Mutations in a nanobody against a Sphingobacterium MmpS family transport accessory protein

The target, an MmpS family transport accessory protein from Sphingobacterium: MKNLRNLSLILLSLTFTLSSCSKDDEPTPGSETKEVQYKIIGSTGVNISTIVYYDGDTPVSKTGNFGSEWTSEAKISTKTPMISANGMGPNDNSTLKAQIIVDGKVVKESAASTGKILQTNVSLF

The starting nanobody, numbered sequentially along the chain: EVQLVESGGGVVQPGGSLRLSCVASRIEFGLFFMAWYRQTPGNQRDWLATIVIGAPTKYADSVKGRFTVSRDNAKNTVYLQMNSLRPEDTALYYCRDMMNQYWGQGTLVTVSS

Structure prediction before any mutation:
Amino acid sequence: MKNLRNLSLILLSLTFTLSSCSKDDEPTPGSETKEVQYKIIGSTGVNISTIVYYDGDTPVSKTGNFGSEWTSEAKISTKTPMISANGMGPNDNSTLKAQIIVDGKVVKESAASTGKILQTNVSLF
Amino acid sequence: EVQLVESGGGVVQPGGSLRLSCVASRIEFGLFFMAWYRQTPGNQRDWLATIVIGAPTKYADSVKGRFTVSRDNAKNTVYLQMNSLRPEDTALYYCRDMMNQYWGQGTLVTVSS
């Protein structure tokens, strides 16, 4: 069953051809629409100031004083699941990281950035 | 402080091409998350294209296949190559640094015969 994963892809590929939807004509991983939630996590005293992510194919930028933790609405539909954020920490040991959540589970998490000036990003592609 | 300066706008006939430049000054880490927008009078700025380090470029449907975004890190510059221009592409074009919330002043593109 070397093609069990490919069997599922073949069935999806057959479904694509049967639907005659050529709108997604590139069979690239990550080209499918996903429903995700994003989370940005800073250590104590970090202020998250800018958050940029995709909603659909359009980038969304939020600016403000979001504190040390920010979570998006529960379902964001996009073909380009990614999020980036900036923050400022009170000391050199401050951290900032990002998560992508699918069906209530963290499926990807960035390595924590460290310092007083913080930037993080994570993607599923 | 980051400053963004767009250039390359002008008057061009339908079907023509222009290349816009967005030069950033005082950037220490390069242009991580940059976008192009355009604005017609009385309307909000419309997103056109995004270029992000480590991610696929993305385009609005209205310009996909005609416009291409690229970058030159050595010059701290992002480009918008606009081909097959139409009269409805007439607008003020802006670049935006999405992570630092900077906009350029805009460069005017007029597509008319």

Every structure here was computed, and every verdict on binding is a prediction from a modelled interface, not a measurement.

1. In the model, A55L/M99R made the binder less sticky toward the target than the starting design. Binder M99, in CDR3, had lain against target V52, S84, A85, N86 and Q119, while A55, in CDR2, grazed target M82 and F125. The mutant could not be placed reliably. A charge may have been unwelcome in the methionine's site, but the two mutations were not separated, and neither was kept.

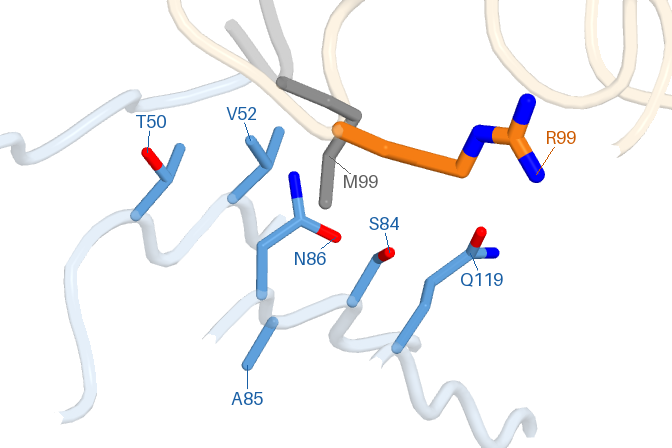
M99R near target V52, S84, A85, N86 and Q119, with the old side chain gray, the new one orange and target residues blue. The close-ups each come from a single predicted structure, whose polar contacts are dashed; the discussion ignores those that don't recur across predictions.

2. Prediction placed P56L/Q101L below the starting design, still the best so far. Binder P56, in CDR2, had rested on target F125, and Q101, in CDR3, had hydrogen-bonded to target S61 and touched T63. A leucine side chain cannot make that bond, which may have contributed, though there was no trustworthy pose to inspect.

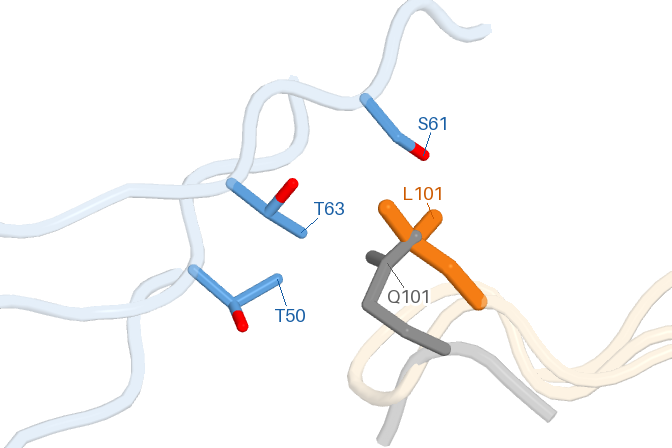
Q101L beside target T50, S61 and T63.

3. What F32R/P56K did, basically, was leave predicted binding about where it was. In CDR1, binder F32 had leaned on target N121. In a shifted pose, R32 hydrogen-bonded to target N86 and Q119 and the backbones of A85 and T120, while binder K56 kept the contact with target F125. The new bonds perhaps only repaid the cost of stripping water from arginine. The starting design stayed.

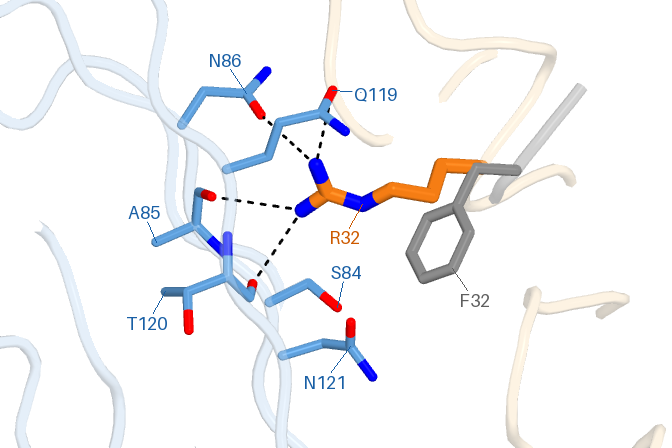
F32R among target A85, N86, Q119, T120 and N121.

4. F32V/A55V seemed to help modelled binding and became the best design so far. Binder V32 reached target Q119 as well as N121, and V55 settled against target M82 and F125, which alanine had only brushed. Backbone hydrogen bonds formed from binder G30 to target Q119 and binder G54 to target S123, although that from binder M99 to target N86 went, along with some packing elsewhere. Less bulk at 32 and more at 55 plausibly seated the loops better.

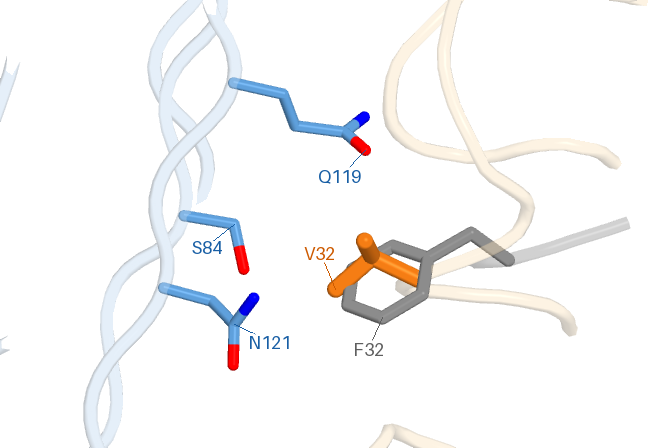
F32V with target S84, Q119 and N121.

5. With P56R/K58I, the binder was predicted to rank far below the best design so far. Binder P56 had contacted target P29 and F125, and K58, also in CDR2, had formed a salt bridge with target D57. No dependable pose emerged. Isoleucine offers neither charge nor side-chain hydrogen bonds, and replacing proline may also have loosened the loop.

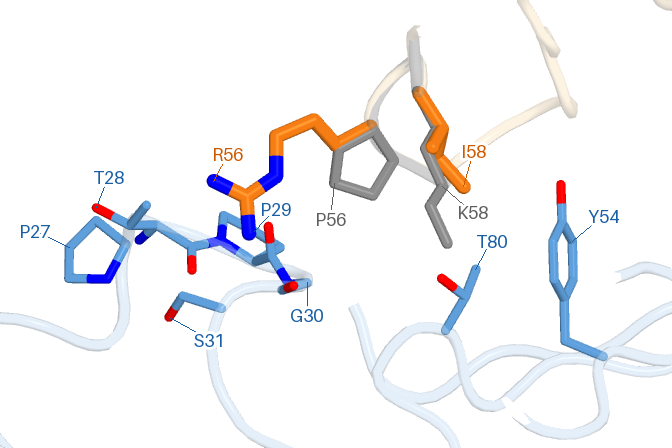
K58I and P56R, laid onto the earlier design's pose, near target P29, G30, Y54 and T80.

6. K58R rendered the binder stickier in the prediction and was carried forward. The pose shifted, and in place of the salt bridge to target D57, arginine hydrogen-bonded to target T80 and the backbones of G30 and K79, lying against target G30 and Y54. Binder M99 regained its bond to target N86, while CDR1 lost some contacts. Arginine's flat, donor-rich guanidinium group probably suited this mix of aromatic and polar partners better than lysine's amine.

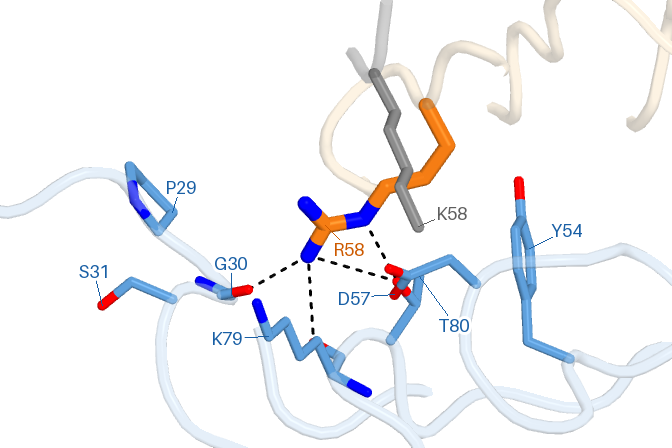
K58R among target G30, Y54, D57, K79 and T80.

7. The calculation put F29Y/P56R far below the best design so far. In CDR1, Y29 kept phenylalanine's contacts with target I117 and Q119 and added N86, and binder R56 still met target F125. Binder R58 lost its bond to target G30 and binder M99 left target Q119, but other contacts formed. These exchanges did not explain so large a drop.

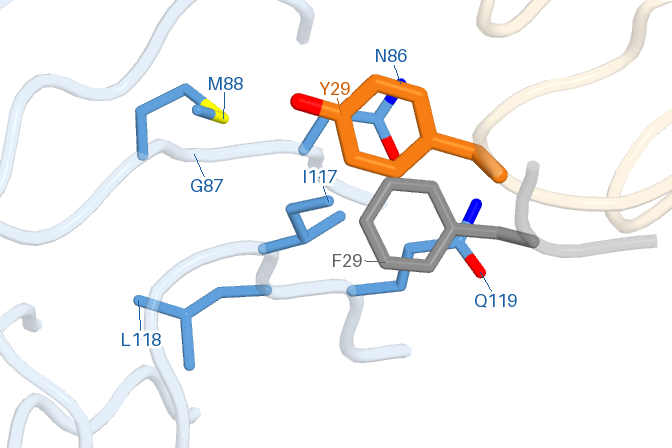
F29Y, with the old binder laid onto the new pose, near target N86, I117, L118 and Q119.

8. The net effect of T50S/N100E was to boost predicted binding, and both mutations were kept. Binder T50, in CDR2, had hardly reached target Y54 and P59, whereas serine hydrogen-bonded to Y54. In CDR3, E100 gave up asparagine's bond to target N86, and binder M98 gained a backbone bond to target S61. Losing the methyl group may have freed the hydroxyl at 50 to face the tyrosine, but neither mutation was tried alone.

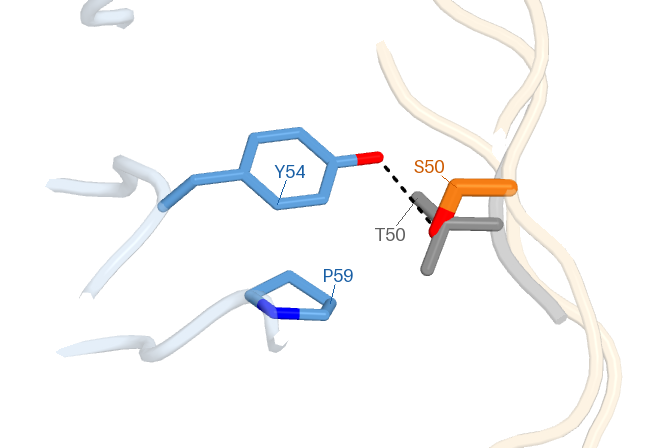
Binder T50S next to target Y54 and P59.

9. The reversion V32F appeared to hurt modelled binding badly and was dropped. Valine had touched target Q119, and the ring spread over Q119, T120 and N121. Despite gains elsewhere, binder F29 lost target L118, and binder R58 lost its bonds to the backbones of target G30 and K79. This single change suggested that a ring at 32 makes local contacts at the expense of the wider fit.

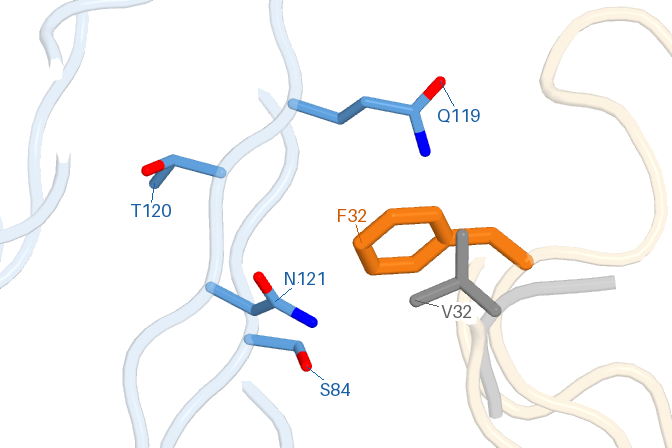
V32F against target Q119, T120 and N121.

10. With F33N/M99Q, the expected ranking fell far below the best design so far. Binder F33, in CDR1, had covered target V52, Y54, P59 and M82, and binder M99 had covered target V52, S84, A85 and Q119. The mutant's placement was uncertain. Putting polar amides at both positions presumably stripped much of the hydrophobic centre from the interface.

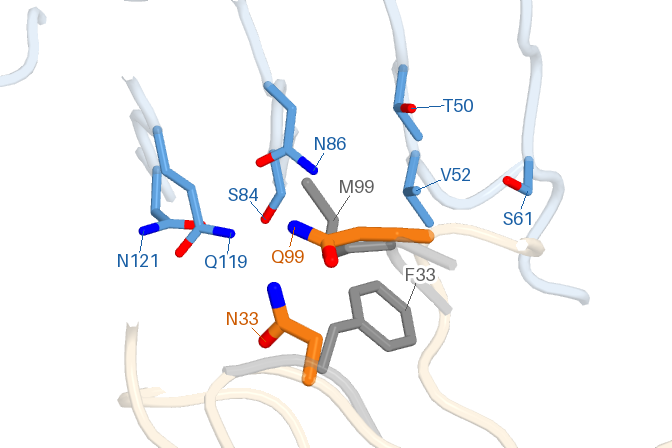
M99Q and F33N, laid onto the earlier design's pose, near target V52, S84, N86 and Q119.

11. F29M/R58K left the modelled binder less sticky than the best design so far. Binder M29 held target I117 and Q119 but lost L118. Binder K58 kept target Y54 and T80 but lacked arginine's bonds to the backbones of target G30 and K79. That agreed with the earlier preference for arginine, though losing the ring at 29 could also have mattered.

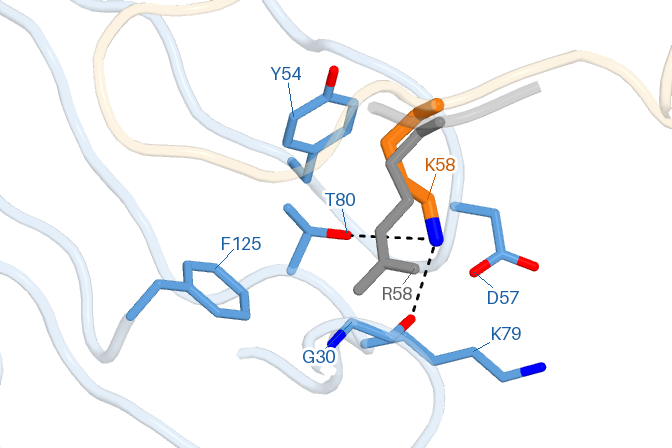
R58K with target G30, Y54, K79 and T80.

12. Computed against the target, V55L/R58K landed far below the best design so far. Binder L55 kept target M82 but traded F125 for S123. Lysine again lacked arginine's bonds to the target backbone, though it now touched target F125. Binder E28, F29 and M99 lost target I117, L118 and Q119, respectively, so the longer leucine may have nudged the whole binder out of position.

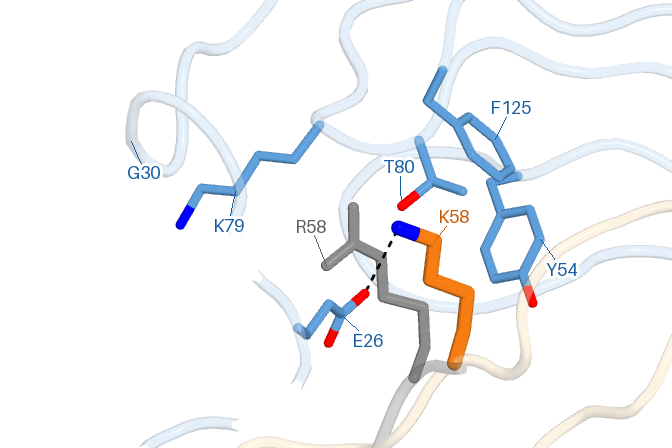
R58K near target G30, Y54, K79, T80 and F125.

13. What E28Y/V32T did was strengthen predicted binding, and this CDR1 pair was carried forward. Binder T32 kept valine's contact with target Q119 and added a hydrogen bond to it, with nearly the same shape. Binder Y28 lay against target I117 as glutamate had, and a ring is plausibly a better partner for isoleucine than a carboxylate. Either mutation could have supplied the gain.

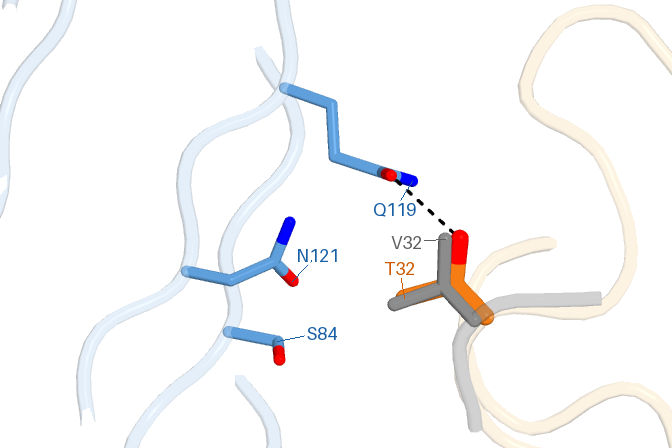
V32T beside target S84, Q119 and N121.

14. G54T seemed to matter little for computed binding and was not kept. Binder G54, in CDR2, had skimmed target S123 and F125. Threonine made a backbone hydrogen bond to S123, and binder V55 picked up target T80. There was apparently room for a small side chain here, but no clear reward.

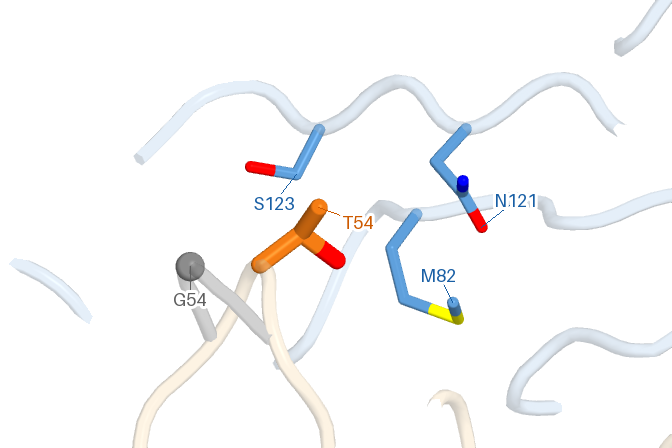
G54T near target M82, N121 and S123.

15. With F29Y/M99F, the binder was expected to rank below the best design so far. Binder Y29 again added target N86. Binder F99 covered methionine's site but lost the backbone hydrogen bonds to target T50 and N86. Binder Q101 also lost its bond to target S61, and binder Y28 left target I117. A rigid ring may have fitted less well than flexible methionine, although the tyrosine could share the blame.

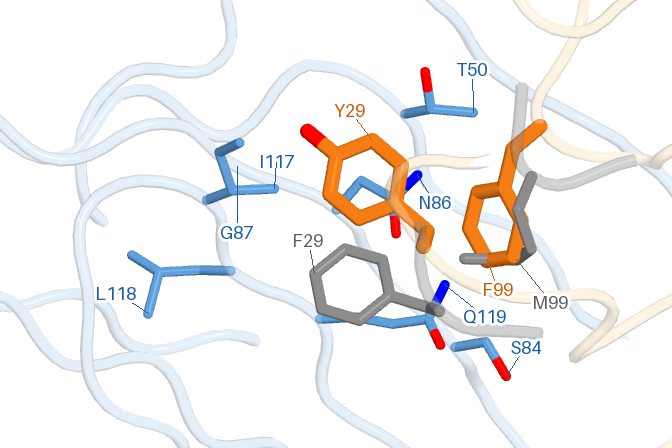
M99F and F29Y among target T50, S84, N86, I117 and Q119.

16. Y28F/S50R made the binder far less sticky, by prediction, than the best design so far. Binder Y28 had rested on target I117, and S50 had bonded to target Y54. No convincing pose was found. Phenylalanine only removes a hydroxyl, so the likelier cause was a long, charged arginine crowding the space that serine had occupied.

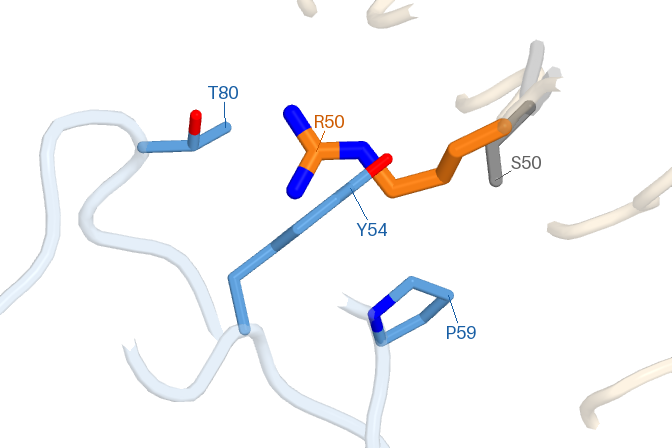
S50R, laid onto the earlier design's pose, beside target Y54, P59 and T80.

17. Modelling placed F29Y/M98S far below the best design so far. In CDR3, M98 had lain on target V52 and P59 and made a backbone bond to S61, whereas serine scarcely reached target V52 and S61. Binder Y29 gained target N86 but lost L118, and binder T32 no longer packed against target Q119. Uncovering the hydrophobic patch was probably costly, though F29Y had also featured in two earlier setbacks.

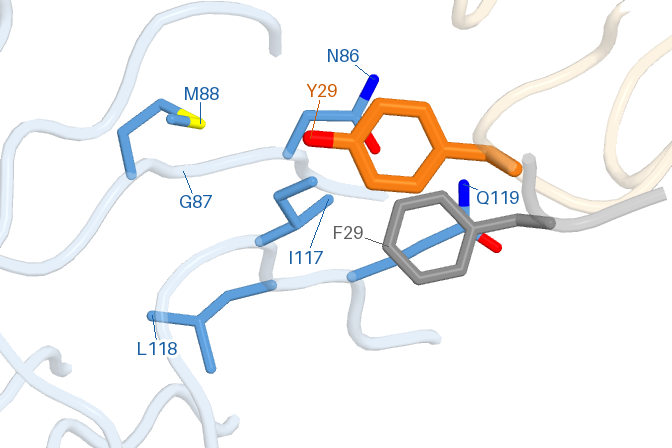
F29Y with target N86, I117, L118 and Q119.

18. In essence, F33P/V52F reduced predicted binding relative to the best design so far. Binder P33 gave up target V52, Y54, P59 and M82, and those same residues were taken over by binder F52 in CDR2, where valine had made only glancing contact. Binder Y28 and F29, however, lost target I117, and F29 also lost target L118. The relocated ring apparently could not compensate for a CDR1 that proline may have distorted.

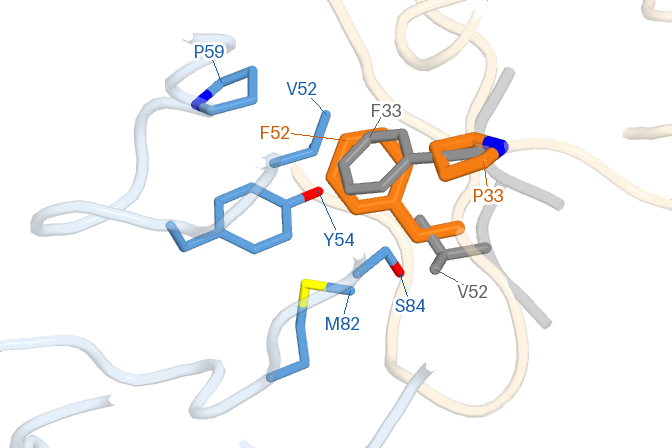
Binder F33P and V52F over target V52, Y54, P59 and M82.

The best design overall was mutant 13, predicted to bind far better than the start. It carried E28Y, F32T (by way of valine), T50S, A55V, K58R and N100E.

Its sequence: EVQLVESGGGVVQPGGSLRLSCVASRIYFGLTFMAWYRQTPGNQRDWLASIVIGVPTRYADSVKGRFTVSRDNAKNTVYLQMNSLRPEDTALYYCRDMMEQYWGQGTLVTVSS

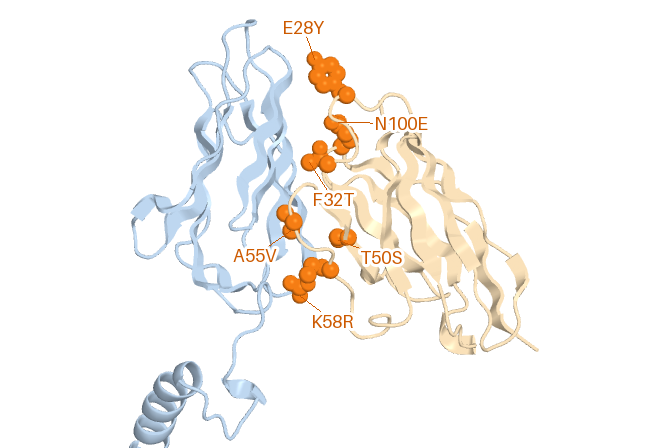
The whole final complex, with the target pale blue, the binder pale orange and the side chains that differ from the start as orange spheres.

Against this target, the predictions favored a hydrophobic centre, with binder F33 on target V52, Y54, P59 and M82, binder M98 on target V52 and P59, and a flexible binder M99 reaching target S84, A85, N86 and Q119. Flanking it, the favored design had rings at binder 28 and 29 against target I117, a compact V55 on target M82 and F125, and binder P56 also on F125.

The favored polar residues seemed to be those that fitted without crowding: a small branched side chain at binder 32, with threonine able to bond to target Q119, serine at 50 for target Y54, and arginine over lysine at 58, beside target Y54 and T80. Binder E100 and Q101 bonded to target N86 and S61 in the final model. The preferences for valine over phenylalanine at 32 and for arginine at 58 were the firmest, since single mutations isolated them.

Mostly on the evidence of paired mutations, the predictions disfavored polar replacements at binder 33, 98 and 99, extra bulk at 50, 55 and 99, tyrosine at 29, proline at 33, and arginine or leucine at 56. Added local contacts were a poor guide, particularly when the other loops lost theirs.